The target is a STAS/SEC14 domain-containing protein from Cyanophyceae, the cyanobacteria. The site spans one face of a helix and the strand and loop near the start of the chain.

Target sequence: MIRLLSMDANNVIGVLIKGNVNPKDFELVTNFIRGVEENYEFLRIYVEIEGIEGFSLETIIKEFEFTLSQFHRFEKEAIVIDTKLIESLENMKDLLVAGVKVKCFPFEDRCQARCWILS

The binder is a nanobody of 120 residues, which starts as: QWQLVESGGGLVQAGGSLRLSCTASGFIFSRYFMAWYRQTAGNEREWVAFILTNGFPIYAKSVKGRFTISRDNAKNTVYLQMNSLKPEDTAVYYCATFPQDSDDDDDDHWGQGTPVTVSS

Numbering is sequential along each chain and follows no antibody scheme. Initially, the binder's CDR2 loop lays F50, L52, F56 and I58 along target residues L28 to Y40 and nearby N10, while CDR3 meets target M1 and R3. All structures and effects described here are a model's predictions, plausible but untested by experiment.

## Asparagine at 56

If only improvements are worth keeping, does F to N at position 56 qualify? It doesn't; predicted binding falls sharply. Binder F56 rests against target N10, N39 and Y40, whereas the mutant cannot be placed reliably. A small polar amide probably cannot replace the ring's nonpolar surface.

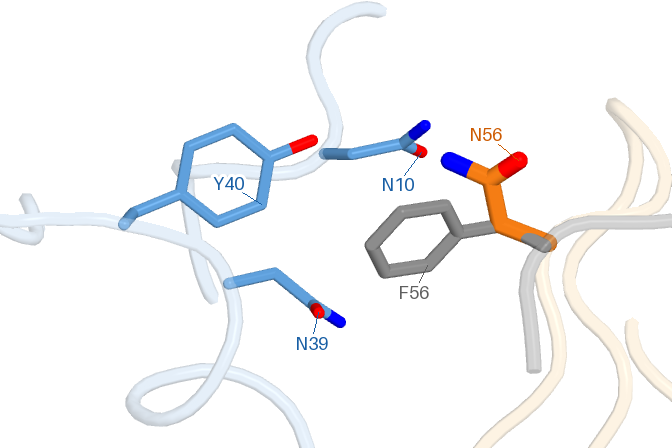
F to N at position 56 beside target N10, N39 and Y40, with the old side chain gray, the new one orange and target residues blue. The close-ups each come from a single predicted structure, whose polar contacts are dashed; the text follows the consensus of the predictions, so the two can differ.

## Phenylalanine at 58

Does I to F at position 58 disrupt association with the target? Yes, severely, in the model. Binder I58 sits on target F32, G35 and V36, and no dependable pose remains after the mutation. The ring may be too bulky this close to the helix.

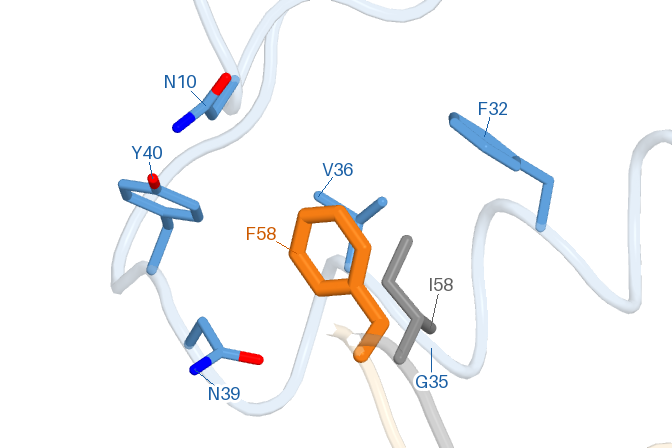
I to F at position 58, with target N10, F32, G35, V36, N39 and Y40.

## Proline at 52

Does L to P at position 52 bring stronger binding? No, binding is predicted to be far weaker, with no clear docking position. Binder L52 contacts target N10 and F32; proline probably sacrifices that packing and may distort CDR2.

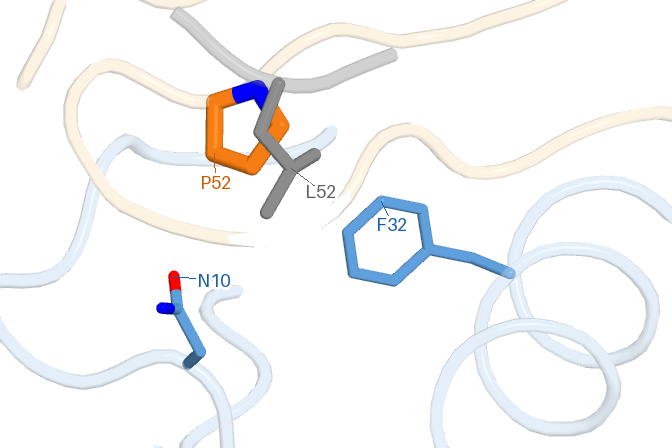
L to P at position 52, with target N10 and F32.

## Tryptophan at 99

Does P to W at position 99 weaken the interaction? No, its computed strength is essentially unaffected. Proline touches target R3, while tryptophan covers L4, L5 and S6 instead. Binder D101 loses its hydrogen bond and D106 its salt bridge to target R3, so gains and losses may cancel.

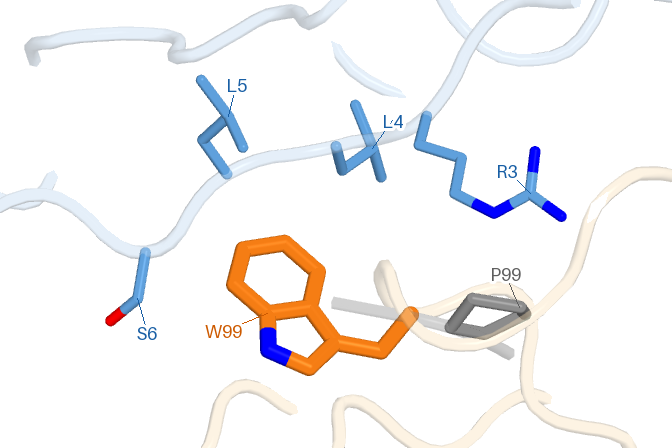
P to W at position 99, with target R3, L4, L5 and S6.

## Isoleucine at 33

Does F to I at position 33 earn a place by improving binding? It does; predicted binding rises, making this the running best. The ring leans on target L4 and F32, whereas isoleucine only grazes L4 and S6. Binder F50 now reaches target L4, perhaps because there is more room, and binder D108 forms a salt bridge to target R3 as the bonds from D101 and D106 go.

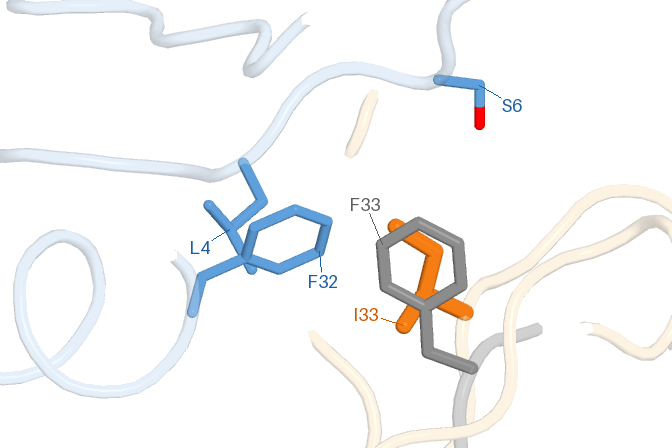
F to I at position 33, with target L4, S6 and F32.

## Alanine at 58

Does I to A at position 58 disrupt association? No, modelled association is about the same. Alanine still meets target F32 and G35, suggesting that this spot needs little bulk. The running best keeps I58.

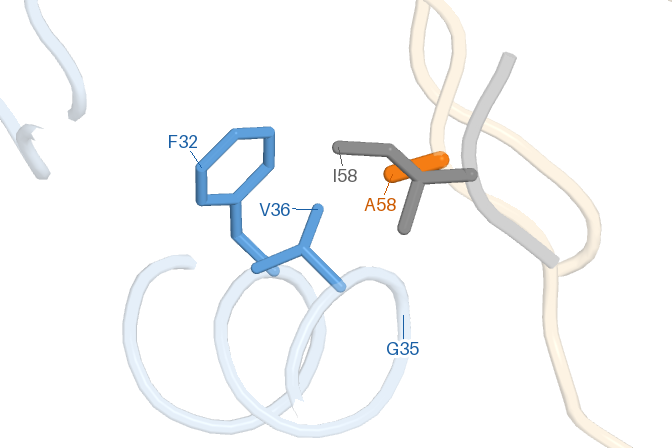
I to A at position 58, with target F32, G35 and V36.

## Threonine at 107

Does D to T at position 107 give stronger binding than the running best? No, predicted binding weakens. Neither residue has a lasting contact with the target. Binder Q100 loses a hydrogen bond to target S6, so the effect may travel through the shape of CDR3.

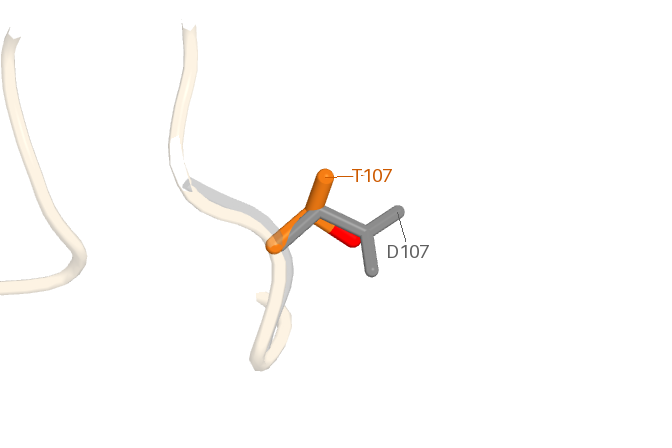
D to T at position 107, with the old binder laid onto the new pose.

## Tyrosine at 58

Does I to Y at position 58 weaken the interaction? Yes, the prediction is much weaker. Isoleucine's fit against target F32 and G35 gives way to an uncertain pose. As with phenylalanine, an aromatic ring seems too large here.

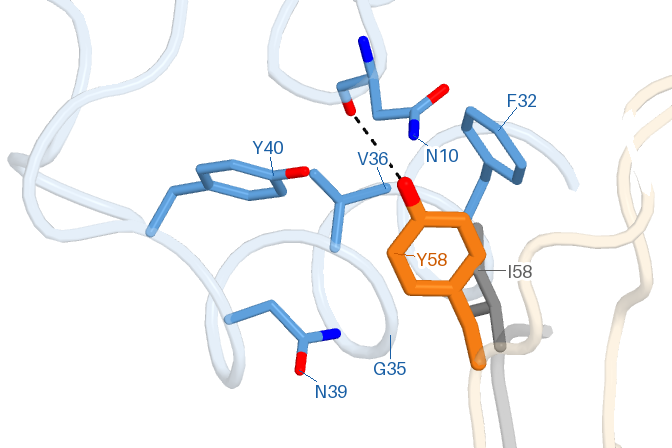
I to Y at position 58, with target N10, F32, G35, V36, N39 and Y40.

## Histidine at 50

On a budget that covers only improvements, does F to H at position 50 qualify? It doesn't; computed binding drops steeply. Binder F50 spans target L4, L28, N31 and F32, of which histidine keeps only F32. The binder shifts, gaining some contacts near the target's first strand and losing others. A smaller, more polar ring probably suits this largely hydrophobic patch poorly.

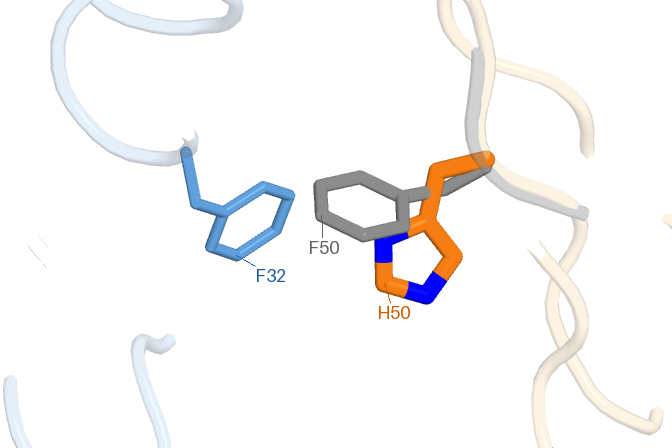
F to H at position 50 beside target F32, with the old binder laid onto the new pose.

## Lysine at 31

Does R to K at position 31 disrupt association? No, it is predicted to be about unchanged. Binder R31 only brushes target S6, and lysine keeps the charge without a steady contact, so little seems at stake, although binder F56 leaves target N39. Arginine stays.

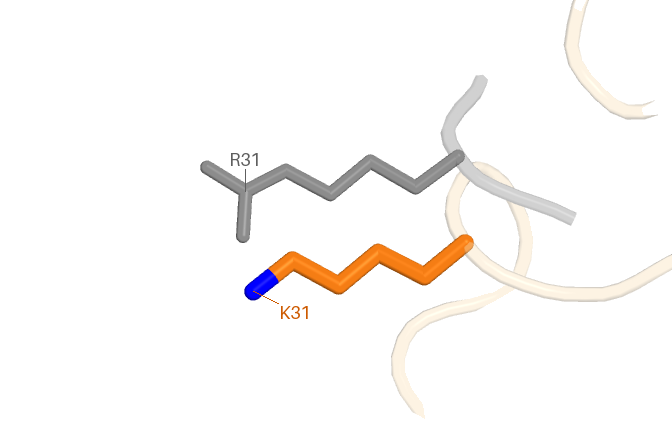
R to K at position 31 in close-up.

## Glycine at 56

Does F to G at position 56 strengthen binding? No, expected binding is far weaker. The ring that lies against target N10 and N39 is gone, and the model finds no convincing arrangement. Like asparagine, glycine presumably offers too little hydrophobic surface.

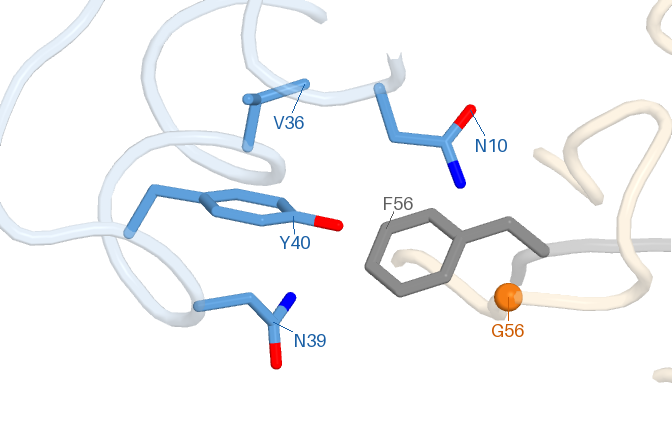
F to G at position 56, with target N10, V36, N39 and Y40.

## Proline at 33

Does I to P at position 33 weaken the interaction? Yes, greatly, in a prediction that leaves the pose unresolved. Isoleucine's faint contact with target L4 and S6 hardly explains this. Proline restricts the backbone and removes its amide hydrogen, which may matter more.

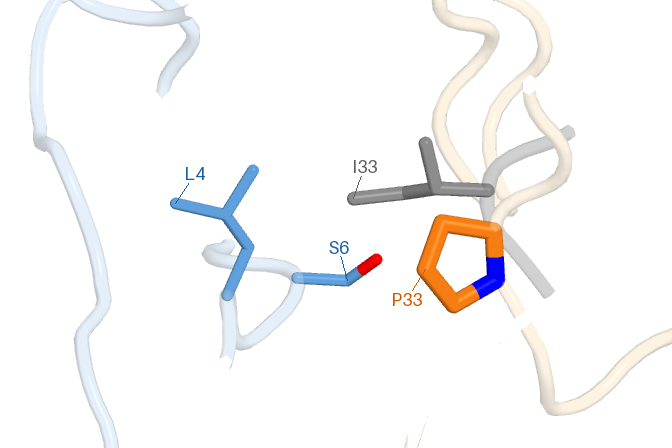
I to P at position 33, with target L4 and S6.

## Glycine at 99

Does P to G at position 99 make the cut as an improvement? It does; modelled binding goes up, and G99 joins I33 in the running best. Proline presses on target R3, while glycine merely skims R3 and L4. However, binder I33 gains target F32 and binder F56 gains target Y40. A more flexible CDR3 may let the other loops settle.

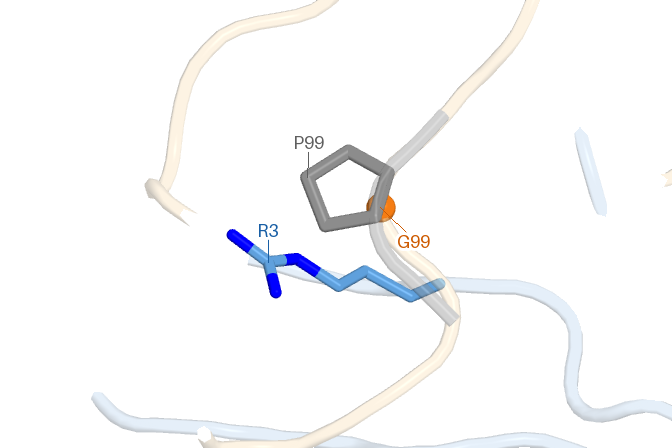
P to G at position 99, with target R3.

## Alanine at 57

Does P to A at position 57 disrupt association? Yes, predicted association weakens. Proline lightly touches target N39, and alanine has no steady partner, though binder I33 gains target L4. These contacts do not clearly explain the decline.

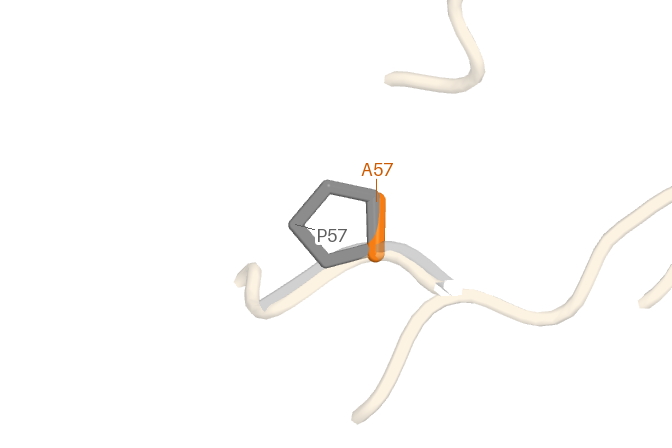
P to A at position 57 in close-up.

## Valine at 58

Does I to V at position 58 bring stronger binding? No; computed binding roughly matches the running best, which stands. Valine keeps the contacts with target F32, G35 and V36, consistent with a spot suited to aliphatic side chains. Elsewhere, contacts gained at target L4 and S6 may offset those lost along the helix.

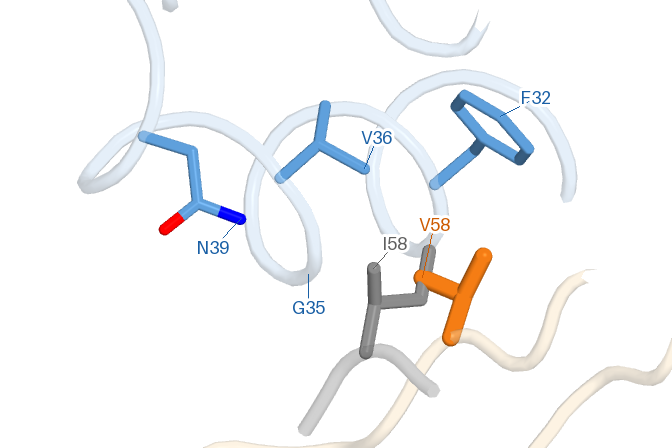
I to V at position 58, with target F32, G35, V36 and N39.

## Serine at 54

Does N to S at position 54 weaken the interaction? Yes, by a wide predicted margin. Both residues hydrogen-bond to target N10, so that bond does not explain it. Binder F50 loses target N31 and binder F98 loses target L28, which may outweigh new contacts with target S6, K18 and R110.

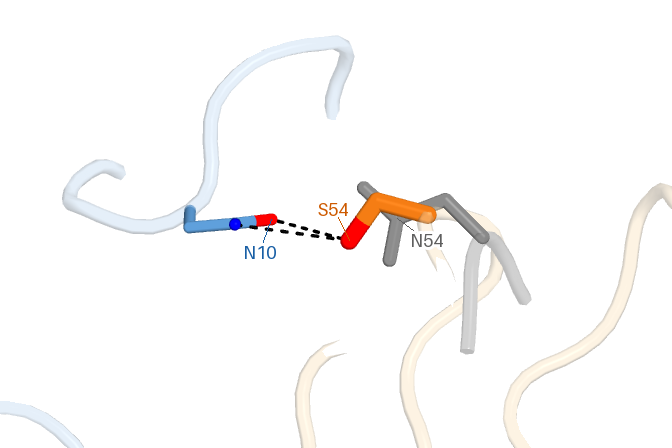
N to S at position 54, with target N10.

## Isoleucine at 56

With room only for improvements, does F to I at position 56 qualify? It does; predicted binding increases, and I56 enters the running best. Isoleucine keeps target N39 and Y40 but releases N10, and the pose shifts. Binder R31 gains a salt bridge to target D8, while binder Y32 and the I33 backbone engage target S6. Some contacts with target K18, L28 and N31 are lost. A more compact hydrophobic side chain may permit this move while supplying packing that asparagine and glycine cannot.

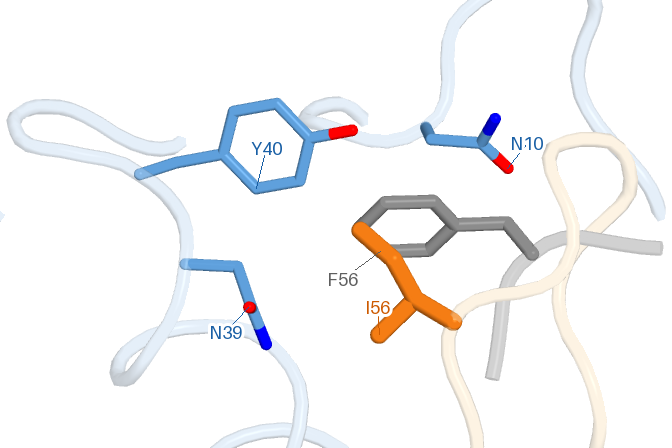
F to I at position 56, with target N10, N39 and Y40.

## Glutamate at 100

Does Q to E at position 100 disrupt association? Yes, drastically, according to the model, which yields no trustworthy pose. Binder Q100 lies against target S6 and makes a backbone hydrogen bond with target R114. Another negative charge may be unwelcome in an already acidic loop, particularly near target D8.

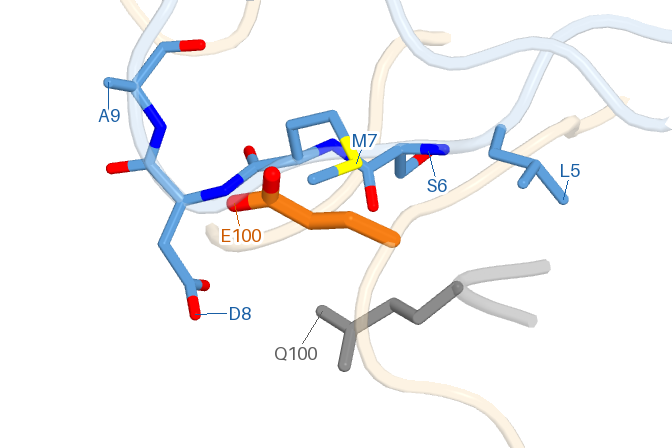
Q to E at position 100, with the mutant laid onto the earlier design's pose beside target L5, S6, M7, D8 and A9.

## Alanine at 57, beside I56

Does P to A at position 57 strengthen binding now that its neighbor has changed? No; predicted binding stays level, and proline remains. Neither residue holds a contact with the target. The same mutation is harmful beside binder F56, suggesting that its cost depends on the surrounding loop and pose.

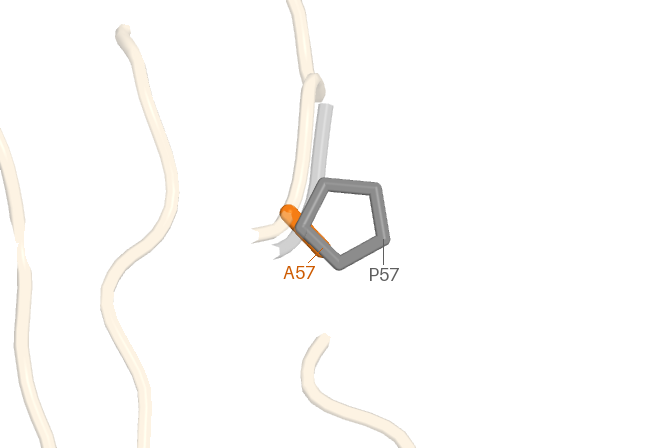
P to A at position 57 in close-up.

## What the target wants

The best design overall carries F to I at position 33, F to I at position 56 and P to G at position 99, and is predicted to bind far better than the start.

Its sequence is: QWQLVESGGGLVQAGGSLRLSCTASGFIFSRYIMAWYRQTAGNEREWVAFILTNGIPIYAKSVKGRFTISRDNAKNTVYLQMNSLKPEDTAVYYCATFGQDSDDDDDDHWGQGTPVTVSS

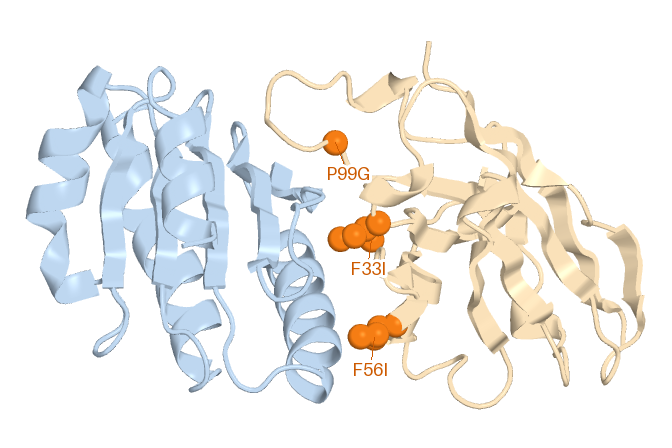
The whole final complex, with the target pale blue, the binder pale orange and side chains that differ from the start as orange spheres.

The predictions favor a hydrophobic CDR2 surface against the target's helix. Binder F50 supplies a ring for target L4, L28 and F32, and binder L52 covers target N10, F32 and V36. Position 56 does best with a substantial nonpolar side chain against target N39 and Y40, isoleucine ahead of phenylalanine. Position 58 accepts alanine, valine or isoleucine over target G35. At position 54, asparagine is favored over serine and ends up hydrogen-bonded to target Y40.

Beside the helix, the predictions favor isoleucine at 33 and glycine at 99, which join binder F98 in making backbone hydrogen bonds with target S6, and neutral glutamine at 100. Salt bridges surround this center, pairing binder R31 with target D8, binder D101 and D103 with target R110, and binder D106 with target R3.

The changes they disfavor are aromatic rings at 58, asparagine or glycine at 56, histidine at 50, proline at 33 or 52, and glutamate at 100. Even a residue with no steady contact, such as binder D107, can carry a predicted cost when replaced.